Nanobody variants against a Sel1 repeat family protein

The target was a Sel1 repeat family protein from Pseudomonadota: MAFTDVETAEAHAAADSNDPTGEDLCKLGLLYSTGQCGVVDYVEAHKWFNLAALMGSEPAKHYRRELSGEMDGEQIAAAQRAAREWLSTRH

The starting nanobody, numbered sequentially along its chain, was: QLQLVESGGGLVQAGGSMRLSCAASGTGDPAMMGWHRQAPGKQRELVAKIVSVRTTYDDSVKGRFTISRDNTKNTVYLQMNSLKVEDTAVYYCAAEVLSRYGDEYWGQGTQVTVSS

Predicted structure:
Amino acid sequence: MAFTDVETAEAHAAADSNDPTGEDLCKLGLLYSTGQCGVVDYVEAHKWFNLAALMGSEPAKHYRRELSGEMDGEQIAAAQRAAREWLSTRH
Amino acid sequence: QLQLVESGGGLVQAGGSMRLSCAASGTGDPAMMGWHRQAPGKQRELVAKIVSVRTTYDDSVKGRFTISRDNTKNTVYLQMNSLKVEDTAVYYCAAEVLSRYGDEYWGQGTQVTVSS
């Protein structure tokens, strides 16, 4: 999947908003899993897919499963901590 | 292993109110808690859910039902006002934790019957 520069900026802005959707967060997961943001970061991607799934994104459940098969236990634990930290700082 | 126990169901007249409770116990910290319902012959459907401070409601219950969560007790509540006969269903508590593959947990359900 390829993202335009506009789509990339919109995904980051949406995640910083007061009311991000599952679709918005799923796009962030794709950005980090494919490297469209400049780096490939499976920990960050898993964090966003997990959060997207909580917000109702069914595609994020699929991407989470695929990505999890490429990650070790320490990476998964880091992603889970990051996701929980993100939730705890939201208002 | 997270366990969910619902309470508060029963029989109520149309126009009445009822409050459901669901207590979560065991290991895990549910990131999402919510309520689904299943009427006879129908598929289970989302009623309301809460993730952090964000609530989501099915259109059929907006303005009548309110979901809230007490994090100190790991308990979620569903306040149901202006009940209608079509709200009759088994109501299930649901929870989801952040995990490698995503784990979903369900209560046993509590019957809500709204009579005219």

All structures and binding effects here were computed, and would need confirming by experiment.

With V53L and Y101L in place, the target was predicted to be engaged far worse than by the starting template. Binder V53 had rested against target H91, while Y101 had contacted target R65 and S68 and hydrogen-bonded through its backbone to R64. The variant could not be placed reliably, so neither mutation could be singled out.

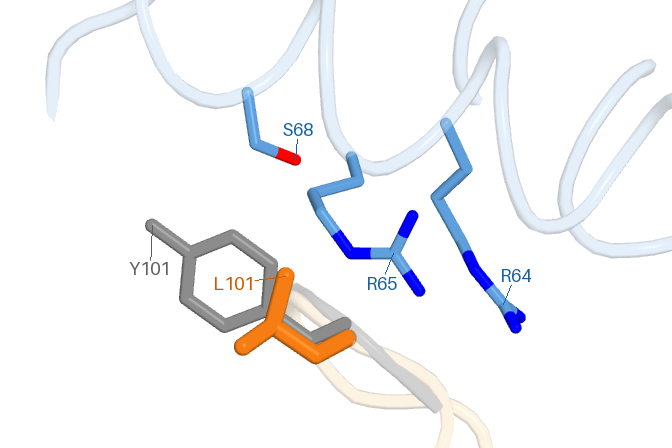
Y101L near target R64, R65 and S68, with the old side chain gray, the new one orange and target residues blue. Only one of the repeated predictions is pictured each time, with dashes for its possible hydrogen bonds; the text counts only contacts that most of the models share.

The R54K variant seemed, as modelled, to bind more strongly than the template, and replaced it. Lysine kept the salt bridge to target D19 but lost arginine's hydrogen bond to the P20 backbone. These contacts did not explain the gain.

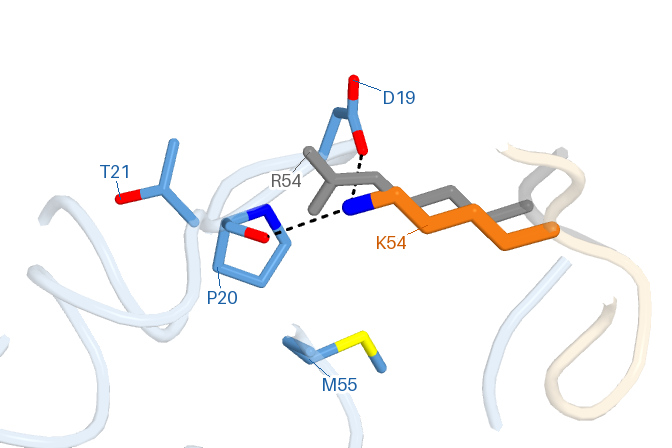
R54K beside target D19, P20, T21 and M55.

For K54F with R100P, the computed change in binding was an increase, and both were carried forward. F54 exchanged the salt bridge for packing against target P20, M55, W86 and R90, a plausible home for an aromatic ring. Binder V51, S52 and V53 gained contacts with target L54, L87 and R90, respectively. P100 kept a backbone hydrogen bond to target S68 and contact with I76, but lost the bonds to H46 and M71; binder Y101 also lost its bond to target R64.

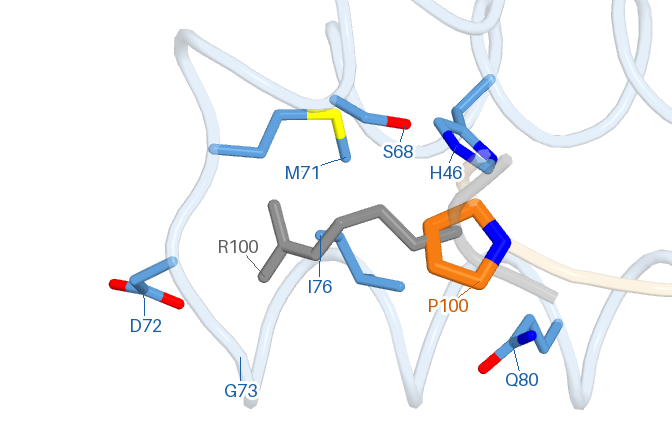
R100P among target H46, S68, M71 and I76.

Once V53H and F54Y were made, the predicted interaction was severely undermined relative to the template. H53 still lay against target R90 and H91. Y54 kept target P20 and M55, lost W86 and hydrogen-bonded to R90. This variant alone could not separate the two effects.

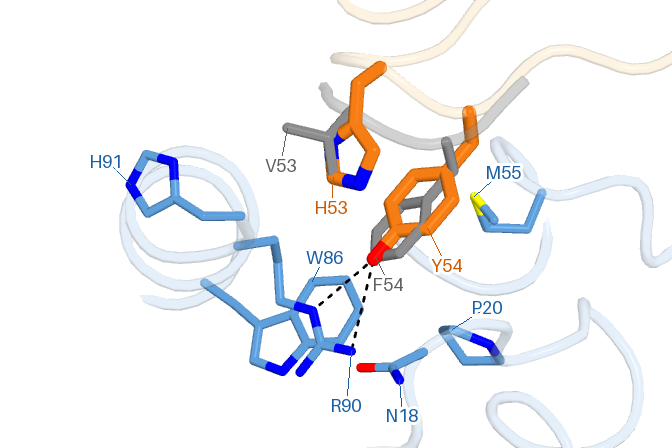
V53H and F54Y with target P20, M55, W86, R90 and H91.

Y101D left the binder's modelled hold about as it was, and the template was kept. Aspartate gave up the packing against target R65 and S68 and only grazed R64. Binder E96 lost its salt bridge to target R64, while V51 gained contact with target L87. The ring at 101 appeared dispensable in this background.

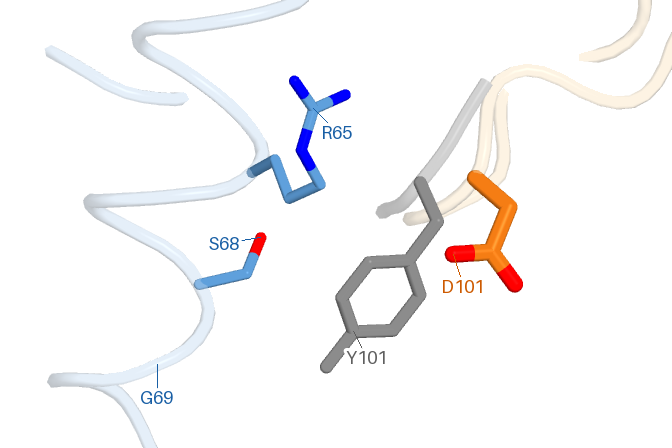
Y101D near target R65, S68 and G69.

Next came V53G with P100Q, which greatly hurt predicted binding compared with the template. Glycine, lacking a side chain, lost target R90 and H91. Q100 lay against target S68 and I76 without proline's backbone hydrogen bond. Both mutations could also have made their loops more flexible.

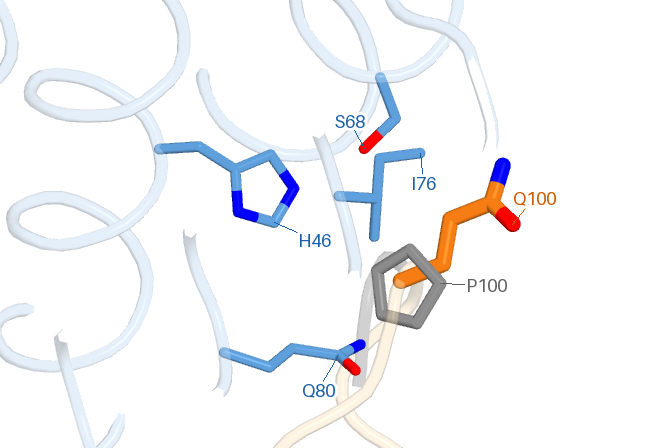
P100Q with target H46, S68, I76 and Q80.

With F54Y alone in place, the target was predicted to be engaged about as well as by the template, which kept F54. Tyrosine covered the same target residues, P20, M55, W86 and R90, so the patch apparently accepted either ring. This implicated V53H, alone or in combination, in the earlier paired loss.

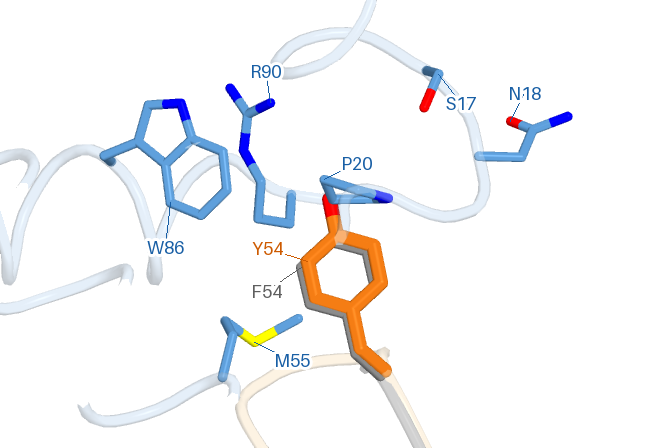
F54Y among target P20, M55, W86 and R90.

The variant carrying K49L and L98T appeared in the model to bind far less strongly than the template. L49 touched target M55 but could not supply lysine's hydrogen bonds to the L54 and M55 backbone. Binder L98 had nestled among target N50, L54, A83 and R84, with a backbone bond to Q80; the shorter, more polar threonine retained only R84. A new contact between binder V51 and target L87 evidently did not compensate.

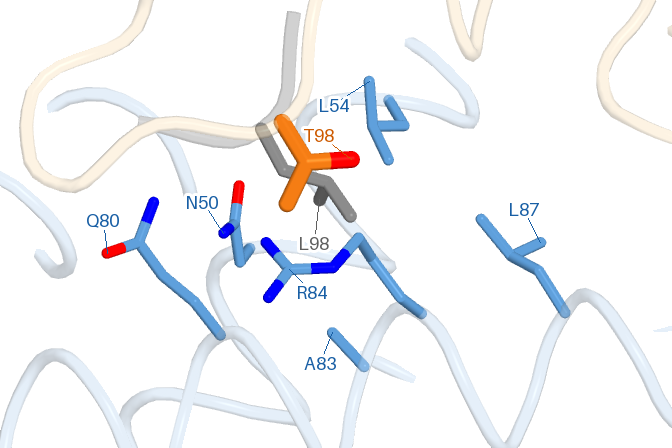
L98T among target N50, L54, Q80, A83 and R84.

For S52M with P100Y, the computed change from the template was a large decrease in binding. S52 had touched target L87 and hydrogen-bonded to its backbone, and P100 had met target S68 and I76. Both replacements were bulkier, but no dependable bound arrangement emerged to show whether crowding was responsible.

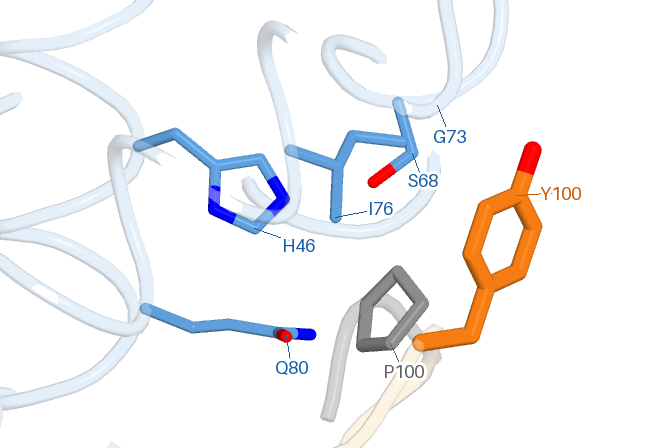
P100Y near target H46, S68, G73 and I76.

Once M32W was made, the modelled interaction was much weaker than the template's. In CDR1, methionine had only brushed target L54, whereas tryptophan packed against it. The added contact did not account for the loss, though the large ring may have disturbed neighbouring binder loops.

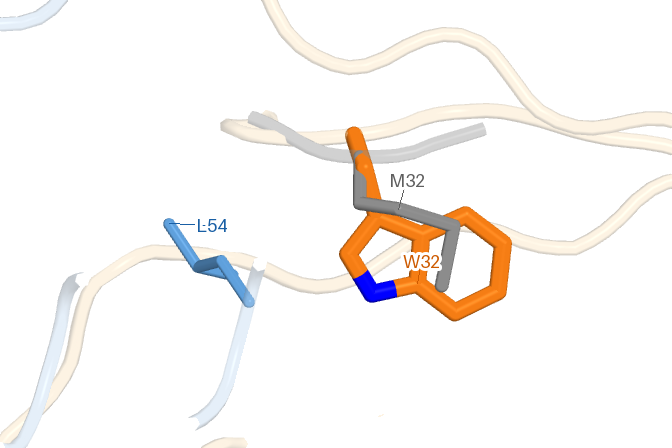
M32W beside target L54.

F54N left the predicted hold looser than the template's. Asparagine kept target M55 and hydrogen-bonded to the N18 backbone, but gave up P20, W86 and R90. Binder S52 also stopped packing against target L87. One polar bond was apparently a poor exchange for a broad aromatic surface.

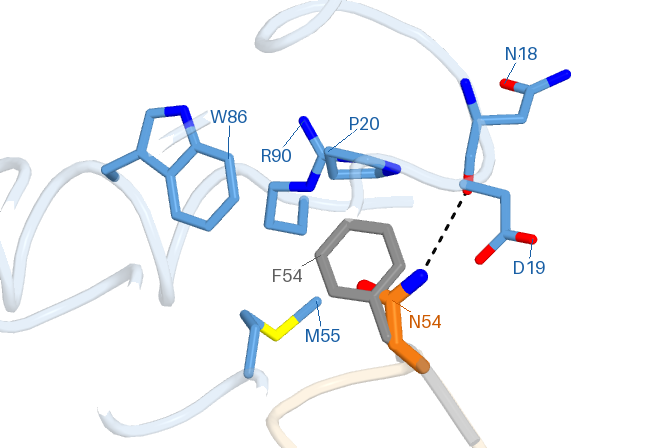
F54N with target N18, P20, M55, W86 and R90.

K49W came next; it made little difference to computed binding and was not adopted. Tryptophan lay against target M55 in place of lysine's hydrogen bonds to the L54 and M55 backbone. Those bonds thus looked replaceable, casting suspicion on L98T in the earlier pair, although neither of that pair's mutations had been tested alone.

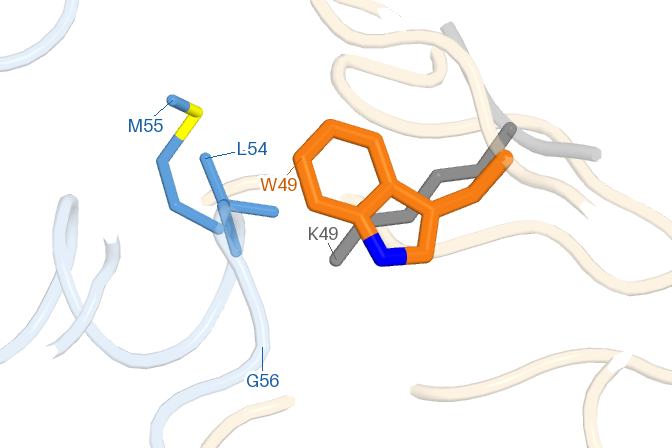
K49W beside target L54, M55 and G56.

With S99H in place, the target was predicted to be engaged worse than by the template. The backbone of S99 had hydrogen-bonded to target N50, while histidine made only glancing contact with N50, R64 and Q80. A small side chain may have let this part of CDR3 approach closely.

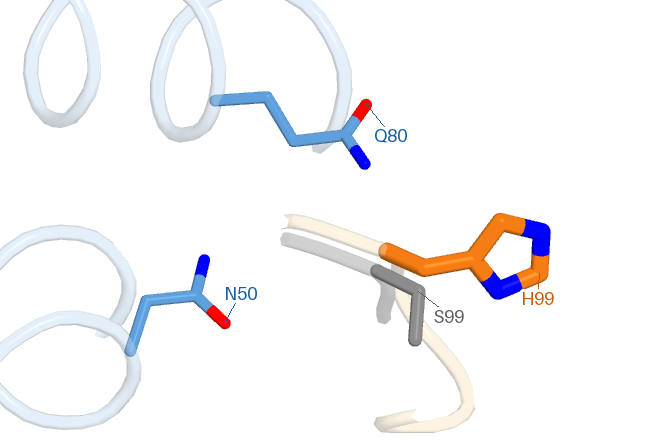
S99H near target N50 and Q80.

The V53A variant seemed, by computation, to bind less strongly than the template. Alanine kept target H91 but no longer reached R90, suggesting that valine's branched side chain supplied useful packing across both.

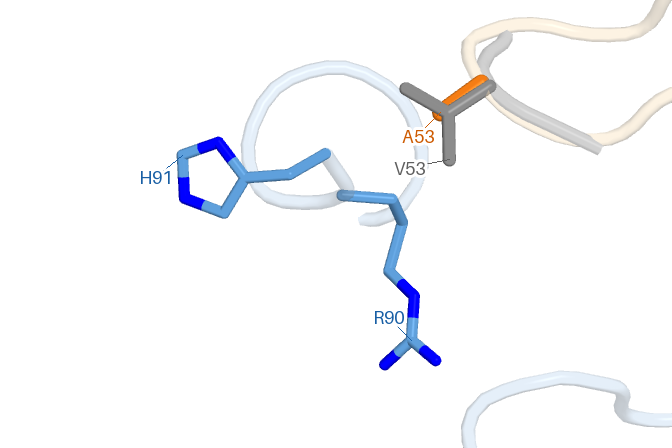
V53A beside target R90 and H91.

For S99W, the predicted change in binding was a decrease from the template. Tryptophan reached target I76 and Q80, and its backbone bonded to Q80 instead of N50. As with histidine, a larger residue cost the N50 bond, and the new contacts apparently did not repay it.

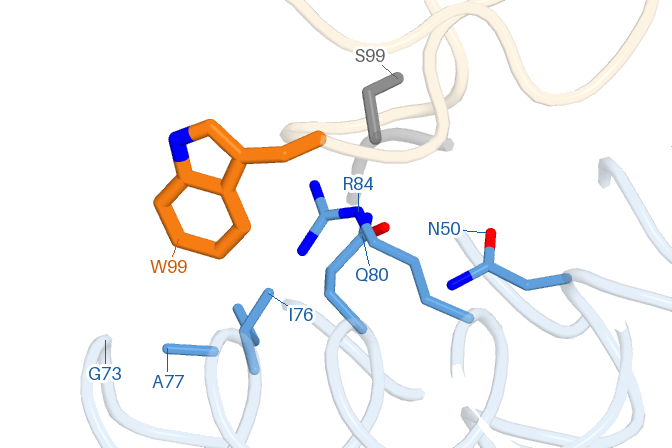
S99W among target N50, I76, Q80 and R84.

Once V51F was made, the modelled interaction fell below the template's. Phenylalanine kept target L54 and M55 and added L87, and binder P100 gained a backbone bond to target H46. However, binder S52 lost both its packing and its hydrogen bond with target L87, and binder K49 lost its bond to target L54. The ring probably displaced its neighbours.

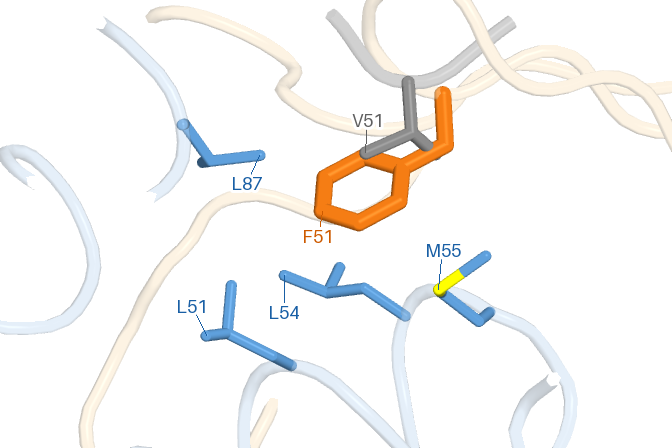
V51F among target L51, L54, M55 and L87.

P100R left the predicted hold tighter, and this variant became the template. Arginine kept the contacts with target S68 and I76, regained a bond from its own backbone to H46, and hydrogen-bonded to the backbones of S68 and M71, a role suited to its long reach and guanidinium group. Binder Y101 recovered its bond to target R64. The earlier paired gain could therefore be attributed to K54F.

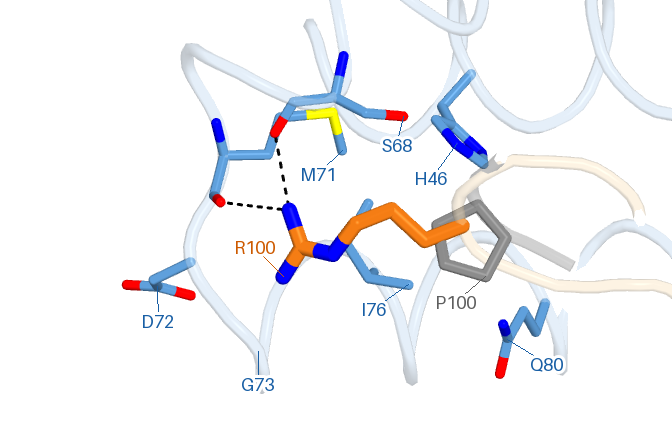
P100R among target H46, S68, M71 and I76.

M32Q was then paired with V53L, which sharply hurt computed binding relative to the template. Q32 gained a hydrogen bond to the target L54 backbone, L53 kept target H91 but lost R90, and binder S52 lost its packing against target L87. The loss of R90 echoed V53A, but either mutation could have contributed.

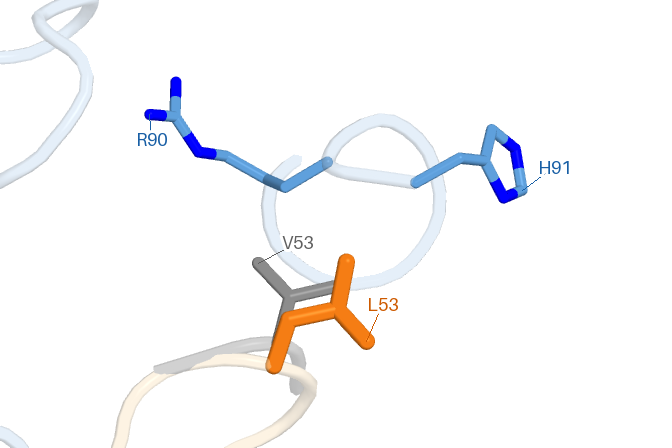
V53L beside target R90 and H91.

The best design overall was the template produced by P100R: QLQLVESGGGLVQAGGSMRLSCAASGTGDPAMMGWHRQAPGKQRELVAKIVSVFTTYDDSVKGRFTISRDNTKNTVYLQMNSLKVEDTAVYYCAAEVLSRYGDEYWGQGTQVTVSS

It differed from the start only by R54F and was predicted to bind far better, with moderate confidence in the modelled interface.

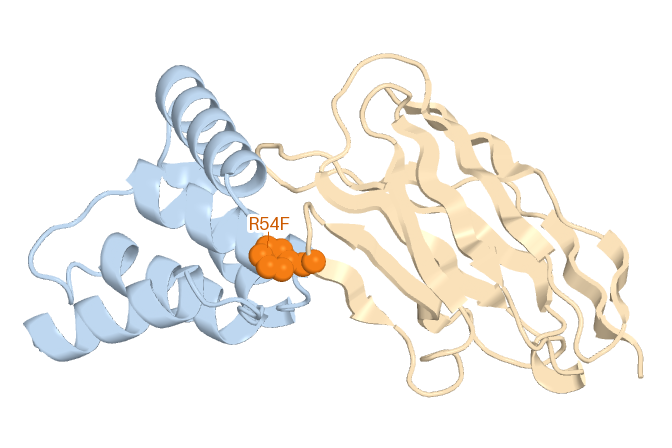
The final complex, with the target pale blue, the binder pale orange and the R54F side chain as orange spheres.

Overall, the predictions favored an aromatic residue, F or Y, at binder position 54 against target P20, M55, W86 and R90, and arginine at 100 to reach the backbone of target S68 and M71. They preferred compact valines at binder 51 and 53, and a small serine at 99 with its backbone bonded to target N50. Binder L98 and S52 looked worth keeping, though they were changed only in pairs. Salt bridges from binder D29, E96 and E104 to target R84, R64 and K61, respectively, were present but not tested directly, while K49W and Y101D were tolerated. The predictions disfavored bulky rings at binder 32, 51 and 99, a trimmed side chain at 53 and a small polar one at 54, even where the replacement made new contacts.